Scientist: The target is a TusA family sulfurtransferase from unclassified Cyanobacteriota.

Target sequence: MENKPVATLDVRQTKCPLNFVQTRLALEKIAVGQVLEVWVDPASQSVMNIPSSLRVEGQAVIYEELDEAMPGGHALKLGVRRLK

Starting nanobody, numbered sequentially along the chain: QVQLVESGGGLVQAGGSLRLSCAVSGRSVSLVNMGWFRQAPGKEREFVATISRSGDSTLYADSVKGRFTISRDTAKNMVFLQMNSLKIEDTALYYCAVALLYRPGQPPHEDNYQYWGQGTQVTVSS

Computed backbone of the complex, before any changes:
């Protein structure tokens, strides 16, 4: 299985619910089975809300990684496999 | 940068209880996956319990299911292992560990953990 993301989306500066809308739109632009990497502000409730909402909509979160060496600040990176 | 300090180990009689604590600094326990491992003399270090960063997902080694409980206090940035109905074979050095990367569905393995405490000794006597 390919786990390497084909696209990235940085939503660290975007508030709920727009950050989730942008995530859904980015998922629509990749093929089913491909992976989108989403960068979330670690200080935001979105670290909980985005993964749970994606799972409710039938997508898969296949990895989560706290990265403290990111340009522009820390990120929680979410690997999202498009299933639908 | 991440420091883990275990405490609460000691000598306990079989059938007894003990609570291990792990104080975490440098990272919030709400952003990382926490685990407990143990190493008995002459054996490889083995998985005991994990708790996910959200707190919704816990996993236990078969040998401790129903007797041990992993929990955490995010306000104090601490992780705990409540050990009940202790057996002589639970005697080991117990380690707290942090994983920055989490892949759901993969079994816990020590190579997935980047930061480790020094360990706290648990000795169960008959």
């Amino acid at each position: 299985m390919e786990n390497k993301p084909v696209a990235t989306l940085d939503v660290r500066q975007t508030k709920c619910p727009l950050n989730f809308v942008q995530t859904r739109l980015a998922l629509e632009k990749i093929a089913v089975g491909q992976v989108l990497e989403v960068w979330v502000d670690p200080a935001s409730q979105s670290v909980m809300n985005i993964p749970s909402s994606l799972r409710v909509e039938g997508q898969a979160v296949i990895y989560e990684e706290l990265d403290e060496a990111m340009p522009g600040g820390h990120a929680l990176k979410l690997g999202v496999r498009r299933l639908k | 940068q991440v420091q883990l300090v275990e405490s609460g180990g000691g000598l306990v009689q079989a059938g007894g209880s003990l609570r291990l604590s792990c104080a975490v600094s440098g990272r919030s326990v709400s952003l990382v996956n926490m685990g407990w491992f143990r190493q008995a003399p002459g054996k490889e270090r083995e998985f005991v319990a994990t708790i996910s960063r959200s707190g919704d997902s816990t996993l236990y080694a078969d040998s401790v299911k129903g007797r041990f409980t992993i929990s955490r206090d995010t306000a104090k940035n601490m992780v705990f292992l409540q050990m009940n109905s202790l057996k002589i074979e639970d005697t080991a050095l117990y380690y707290c560990a942090v994983a920055l990367l989490y892949r759901p569905g993969q079994p816990p393995h020590e190579d997935n953990y980047q930061y480790w405490g020094q360990g706290t000794q648990v000795t169960v006597s008959s």

Colleague: The structures and effects we discuss are computed predictions, unverified by measurement.

Scientist: In the binder, Leu31 in CDR1 rests on target Pro42, and Leu101 in CDR3 on target Glu65. Characterise the effect of Leu31 to Ser with Leu101 to Ile.

Colleague: Unfavourable: predicted binding suffers greatly, and the binder has no reliable placement. Ser offers less nonpolar surface and Ile branches closer to the backbone, so either could disturb the fit.

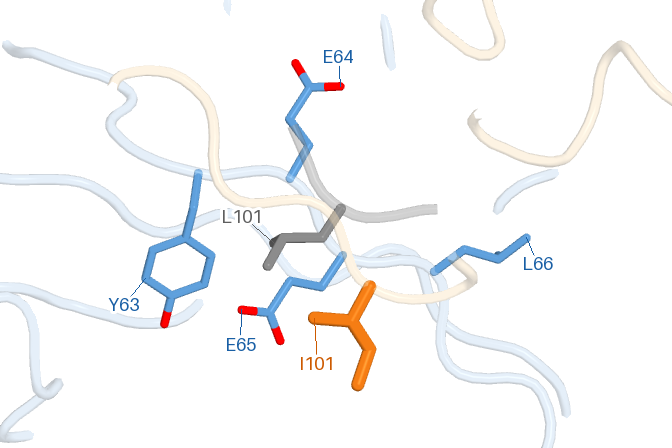
Binder Leu101 to Ile is shown with the old side chain gray, the new one orange, and target Tyr63, Glu64, Glu65 and Leu66 blue. In every panel, a dashed line is a polar contact in that particular model; the text counts only contacts that most of the models share.

Scientist: Binder Tyr102 shares a backbone hydrogen bond with target Glu64. Would a Tyr102 to Glu variant bind better or worse than our reference, the starting design?

Colleague: Far worse, by prediction, with no convincing bound arrangement. Glu has the same backbone groups, so the likely trouble is losing the ring, perhaps compounded by adding negative charge near target glutamates.

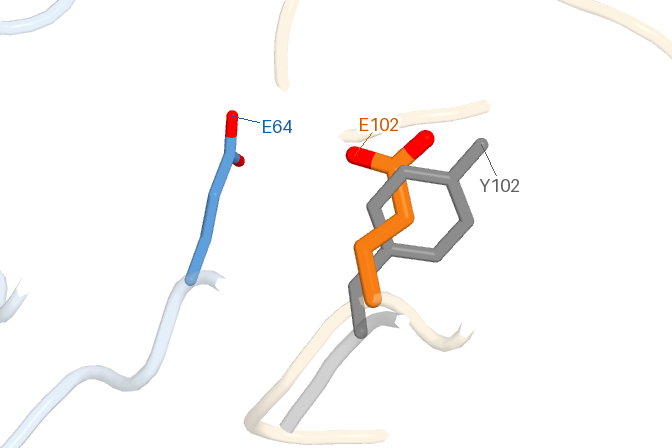
Binder Tyr102 to Glu is overlaid on the reference pose beside target Glu64.

Scientist: Binder Leu100 pairs its backbone with that of target Leu66. True or false: Leu100 to Lys strengthens binding.

Colleague: True, predicted binding improves greatly, and this becomes the reference. The backbone bond stays, while new hydrogen bonds join binder Asn33 to target Glu64, and binder Gln114 and Tyr115 to target Glu68. Binder Arg27 and Leu31 lose their packing on target Glu68 and Pro42, respectively. A positive charge probably suits this acidic stretch, although Lys100 forms no salt bridge itself.

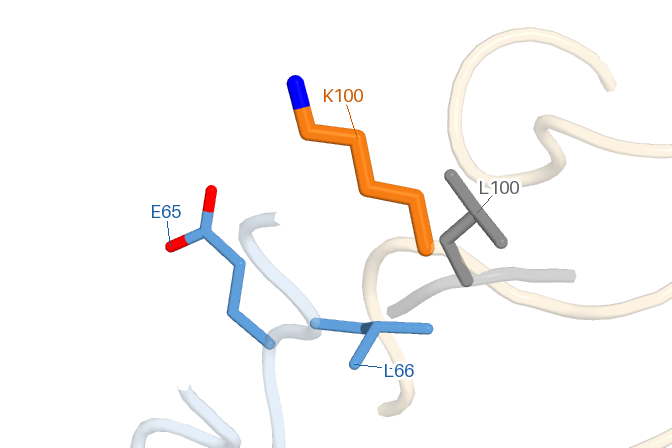
Binder Leu100 to Lys appears beside target Glu65 and Leu66.

Scientist: Binder Tyr102 now lies against target Glu64 as well as bonding to its backbone. Tell me plainly whether Tyr102 to Trp helps or harms.

Colleague: It harms predicted binding. Trp keeps both interactions, so the contacts do not explain the drop.

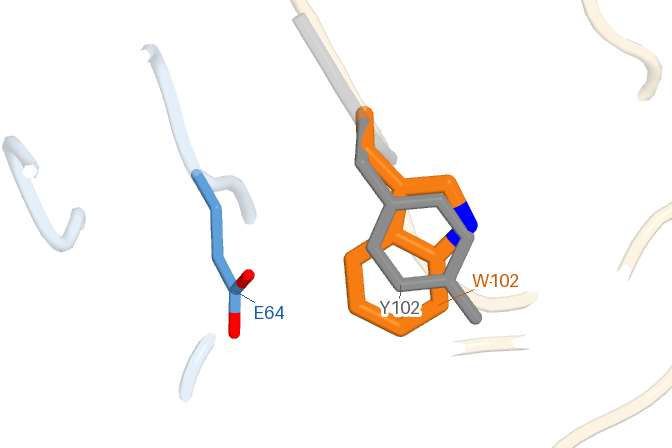
Binder Tyr102 to Trp appears beside target Glu64.

Scientist: Binder Arg53, in CDR2, touches target Val47, hydrogen bonds to its backbone and forms a salt bridge with target Glu64. How does Arg53 to Asn compare with the reference in affinity?

Colleague: It falls far short in the prediction, and its position on the target is uncertain. Short, neutral Asn probably cannot span both sites as Arg does.

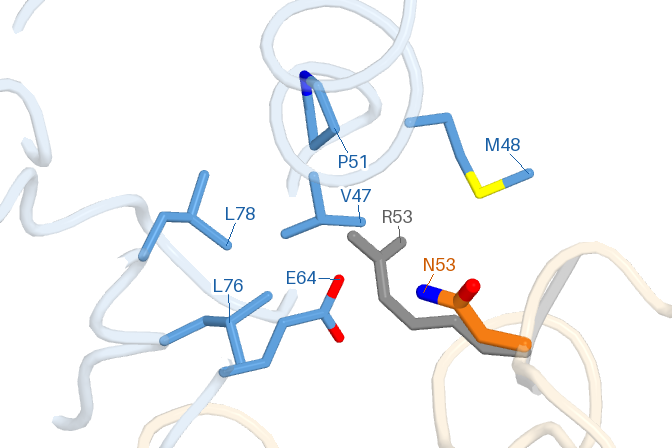
Binder Arg53 to Asn is overlaid on the reference pose near target Val47, Met48 and Glu64.

Scientist: Binder Arg27 forms a salt bridge with target Glu68, Leu31 grazes target Pro42 and Val47, and Lys100 bonds to target Leu66. Characterise Arg27 to Ile, Leu31 to Arg and Lys100 to Ile together.

Colleague: Very unfavourable for predicted binding; no dependable complex emerges. Removing positive charges near the acidic stretch may hurt, as may placing one by a nonpolar patch, but these effects are not separated.

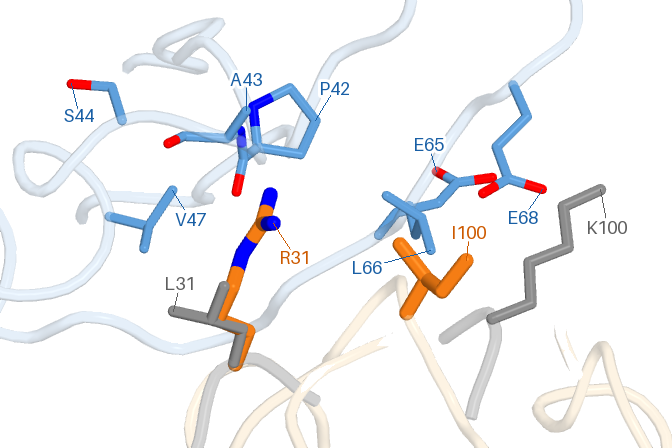
Binder Lys100 to Ile and Leu31 to Arg are overlaid on the reference pose near target Pro42, Val47 and Leu66.

Scientist: Binder Ala99 has no consistent target contact. Would Ala99 to Trp bind better or worse?

Colleague: Much worse than the reference, as modelled. Trp finds no lasting contact either, so contacts offer no explanation. Its bulk might disturb the shape of CDR3.

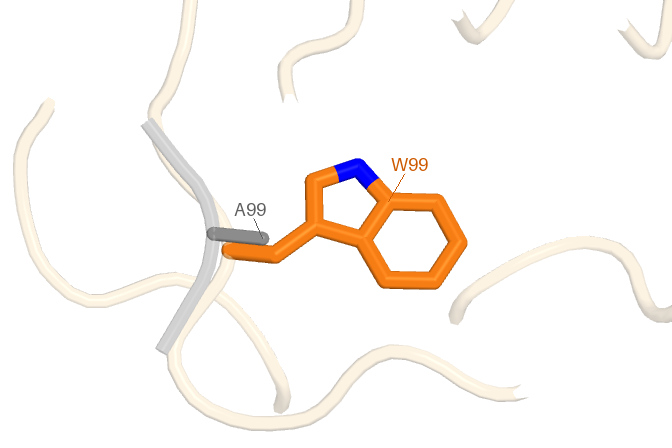
Binder Ala99 to Trp is shown with no target residue close enough to draw.

Scientist: Binder Leu31 brushes target Pro42 and Val47, Arg53 links target Val47 and Glu64, and Tyr115 touches and hydrogen bonds to target Glu68. True or false: combining Leu31 to Tyr, Arg53 to Gly and Tyr115 to Asp strengthens binding.

Colleague: False; predicted binding gets far weaker, with no clear docking position. Losing Arg53 may suffice, given the Asn result, and Asp could also repel target Glu68.

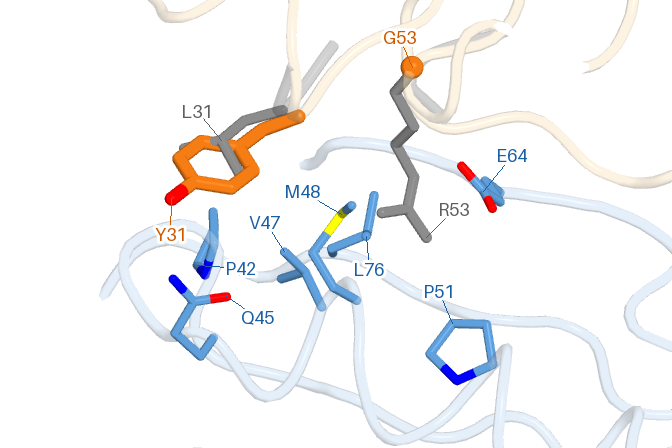
Binder Arg53 to Gly and Leu31 to Tyr are overlaid on the reference pose near target Pro42, Val47 and Glu64.

Scientist: Binder Tyr102 and Tyr115 engage target Glu64 and Glu68, while Pro104 skims target Val61, Ile62 and Tyr63. Do Tyr102 to Val, Pro104 to Phe and Tyr115 to Phe together help or harm?

Colleague: They harm predicted binding severely, leaving no trustworthy placement. The binder loses a ring at 102, proline's rigidity at 104 and a hydroxyl at 115, any of which might matter.

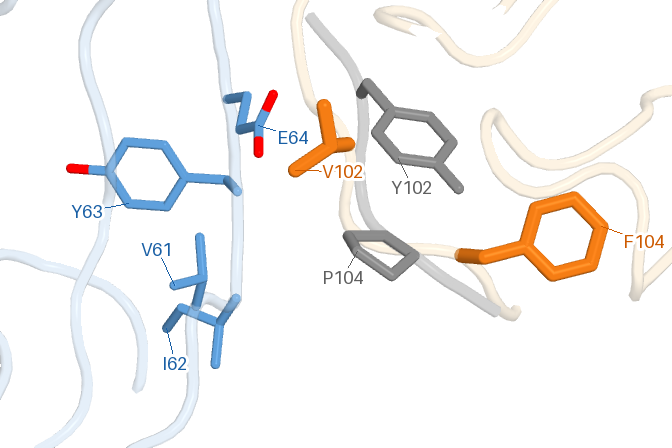
Binder Tyr102 to Val and Pro104 to Phe appear beside target Val61, Ile62, Tyr63 and Glu64.

Scientist: I would like to know how binder Tyr102 to Val alone, opposite target Glu64, compares with the reference.

Colleague: Its computed affinity falls far short, again without a settled complex. This substitution is damaging by itself, which leaves the effects of the two Phe substitutions unknown.

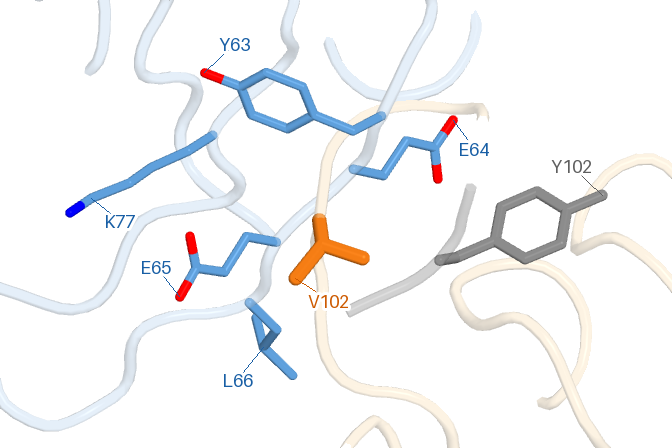
Binder Tyr102 to Val is overlaid on the reference pose near target Tyr63, Glu64 and Glu65.

Scientist: Next to binder Tyr102 and its bond to target Glu64, binder Arg103 and Pro104 lightly touch target Ile62 and Tyr63. Characterise Tyr102 to Asp, Arg103 to Asn and Pro104 to Tyr together.

Colleague: Unfavourable: expected binding suffers badly, and the binder cannot be placed reliably. The loop loses Tyr102 and becomes more negative, both plausible liabilities here.

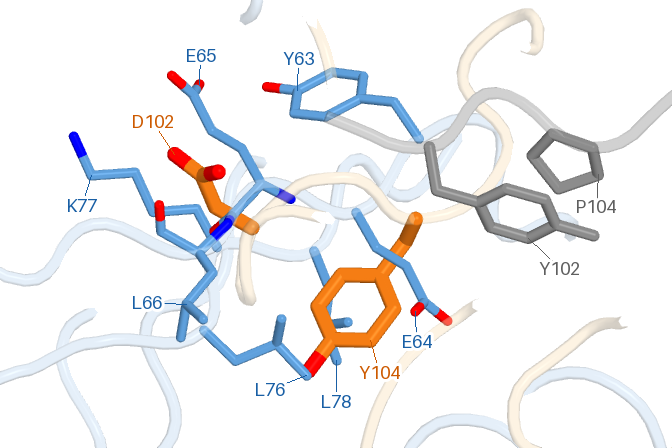
Binder Pro104 to Tyr and Tyr102 to Asp are overlaid on the reference pose near target Tyr63, Glu64 and Glu65.

Scientist: At those same contacts, would binder Tyr102 to Ser with Arg103 to Ser do better or worse?

Colleague: Far worse in predicted binding, with no well-defined interface. Losing Tyr102 could account for that, so it says little about Arg103.

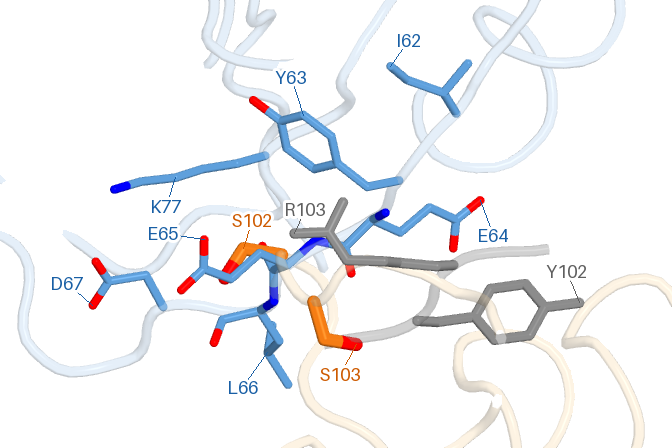
Binder Tyr102 to Ser and Arg103 to Ser are overlaid on the reference pose near target Ile62, Tyr63 and Glu64.

Scientist: True or false: binder Tyr102 to Asn, at the contact with target Glu64, strengthens binding.

Colleague: False; modelled binding gets much weaker, and no credible arrangement appears. Glu, Val and Asn each cost more than Trp, suggesting that an aromatic ring supports the backbone pairing, with Tyr the best fit tried.

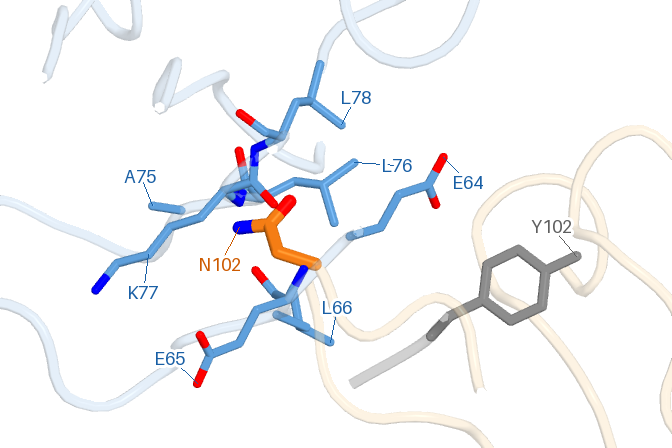
Binder Tyr102 to Asn is overlaid on the reference pose near target Glu64, Glu65 and Leu66.

Scientist: In the binder's CDR1, Val29 has no regular target contact, Ser30 grazes target Met48, and Leu31 skims target Pro42 and Val47. Tell me plainly whether Val29 to Phe, Ser30 to Met and Leu31 to Val together help or harm.

Colleague: They help predicted binding, and join Lys100 in the new reference. Met30 settles against target Val47 and Met48, and Val31 against target Pro42 and Val47, while Phe29 gains no stable contact. Fuller coverage of this nonpolar patch is the likely reason, though no single substitution can take the credit.

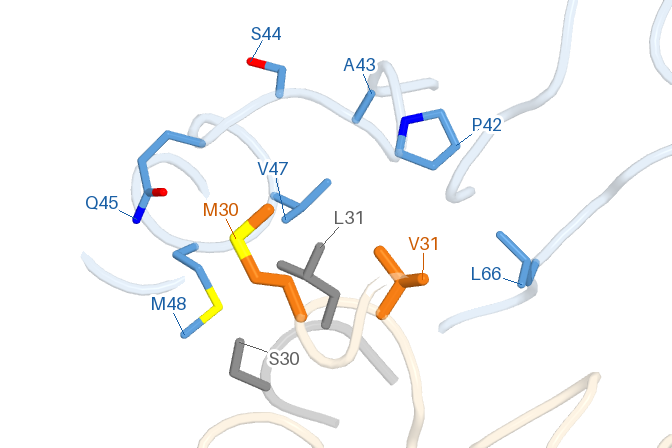
Binder Ser30 to Met and Leu31 to Val appear beside target Pro42, Val47 and Met48.

Scientist: Binder Arg27 has its salt bridge to target Glu68, and Lys100 its backbone bond to target Leu66. How does Arg27 to Ile with Lys100 to Arg compare in affinity?

Colleague: It is predicted to outperform the reference, and replaces it. Ile27 only brushes target Leu66 and Glu68, but Arg100 keeps the backbone bond and adds a salt bridge to target Glu65. Arginine's longer reach may outweigh the lost bridge, though neither substitution is isolated.

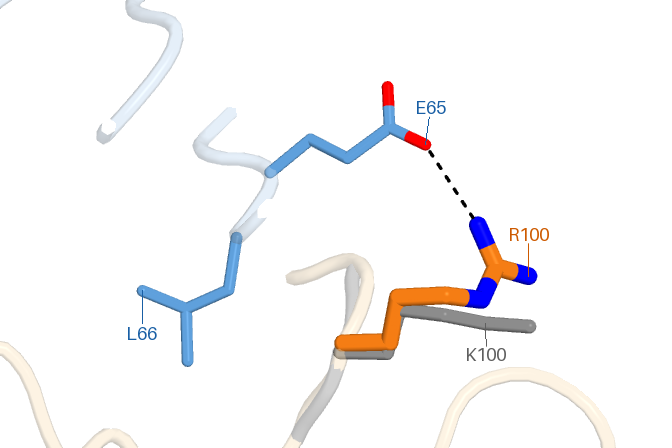
Binder Lys100 to Arg appears beside target Glu65 and Leu66.

Scientist: Alongside those contacts, binder Val31 now sits against target Pro42, Val47 and Leu66. Characterise Ile27 to Arg, Val31 to Leu and Arg100 to Leu together.

Colleague: Unfavourable: computed binding suffers greatly. Arg27 regains its bridge to target Glu68, Leu31 still covers target Pro42 and Val47, and Arg27 and Leu100 both lean on target Leu66. However, the bridge to target Glu65 disappears, and target Glu68 loses its bond to binder Gln114 and its packing with binder Tyr115. This fits a preference for positive charge at 100.

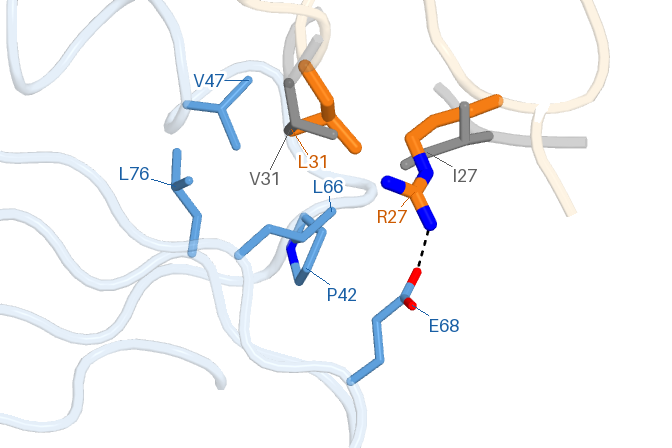
Binder Val31 to Leu and Ile27 to Arg appear beside target Pro42, Val47, Leu66 and Glu68.

Scientist: Would binder Val31 to Leu alone, on target Pro42, Val47 and Leu66, bind better or worse?

Colleague: Neither; predicted binding is about the same, and Val31 stays. Leu touches the same residues, though binder Arg53 and Tyr115 lose their packing on target Val47 and Glu68. The previous drop therefore probably involves position 27, position 100 or both.

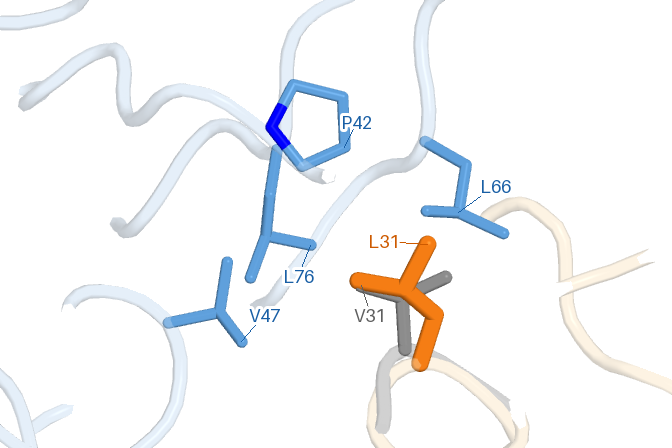
Binder Val31 to Leu appears beside target Pro42, Val47 and Leu66.

Scientist: Binder Arg100 engages target Glu65 and Leu66, and Tyr115 engages target Glu68. True or false: Arg100 to Tyr with Tyr115 to Trp strengthens binding.

Colleague: False; expected binding gets far weaker. Tyr100 keeps the backbone bond, lies against target Leu66 and Glu68 and hydrogen bonds to the latter, but the salt bridge is gone and Trp115 has no persistent contact. Binder Asn33 and Gln114 lose their hydrogen bonds, and Leu101 its packing on target Tyr63. The new contacts apparently cannot replace that network.

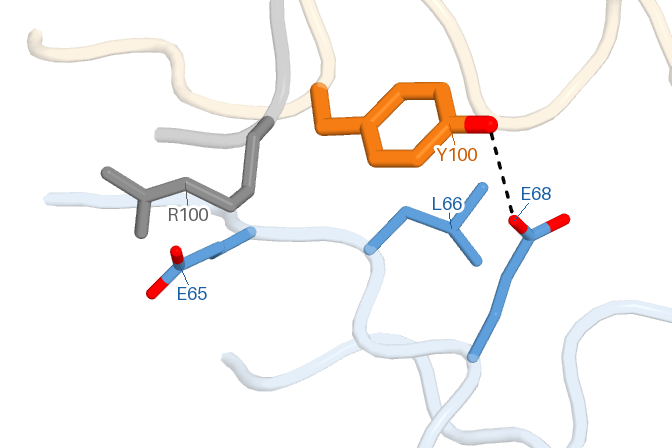
Binder Arg100 to Tyr appears beside target Glu65, Leu66 and Glu68.

Scientist: Binder Ala99 now grazes target Leu66, Arg100 holds target Glu65 and Leu66, and Gln114 hydrogen bonds to target Glu68. Do Ala99 to Gly, Arg100 to Leu and Gln114 to Asn together help or harm?

Colleague: They harm predicted binding greatly, leaving the bound position unresolved. Losing the charge at 100 is a likely contributor, though Gly may loosen the loop and Asn may be too short to reach its partner.

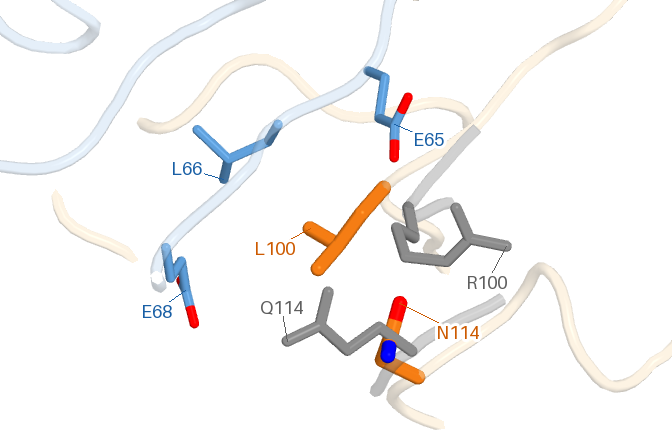
Binder Arg100 to Leu and Gln114 to Asn appear beside target Glu65, Leu66 and Glu68.

Scientist: Which design is best overall?

Colleague: The one carrying Arg27 to Ile, Val29 to Phe, Ser30 to Met, Leu31 to Val and Leu100 to Arg. It is predicted to bind far better than the start, with a confidently modelled interface.

Its sequence is: QVQLVESGGGLVQAGGSLRLSCAVSGISFMVVNMGWFRQAPGKEREFVATISRSGDSTLYADSVKGRFTISRDTAKNMVFLQMNSLKIEDTALYYCAVARLYRPGQPPHEDNYQYWGQGTQVTVSS

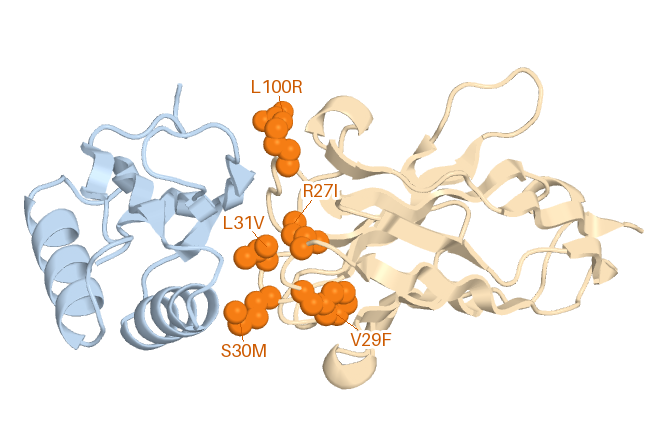
The final complex shows the target in pale blue, the binder in pale orange and the side chains that differ from the start as orange spheres.

Scientist: What does this target want from a binder?

Colleague: The predictions favor backbone pairing from binder positions 100 and 102 to target Leu66 and Glu64, surrounded by positive charges and hydrogen bond donors. Binder Arg100 meets target Glu65, Arg53 links target Glu64 and Val47, Asn33 bonds to target Glu64, and Gln114 and Tyr115 bond to target Glu68. They also favor Tyr at 102 and nonpolar packing nearby: binder Met30 on target Gln45 and Val47 in the final complex, Val or Leu at 31 on target Pro42, Val47 and Leu66, and Leu101 on target Tyr63 and Glu65.

In the binder, they argue against replacing Tyr102, shortening Arg53, putting bulky Trp at 99 or leaving 100 uncharged. The preferences at 30, 101, 114 and 115 are less certain because those positions change only in combinations, and the case for Asn33 rests on its modelled contact alone.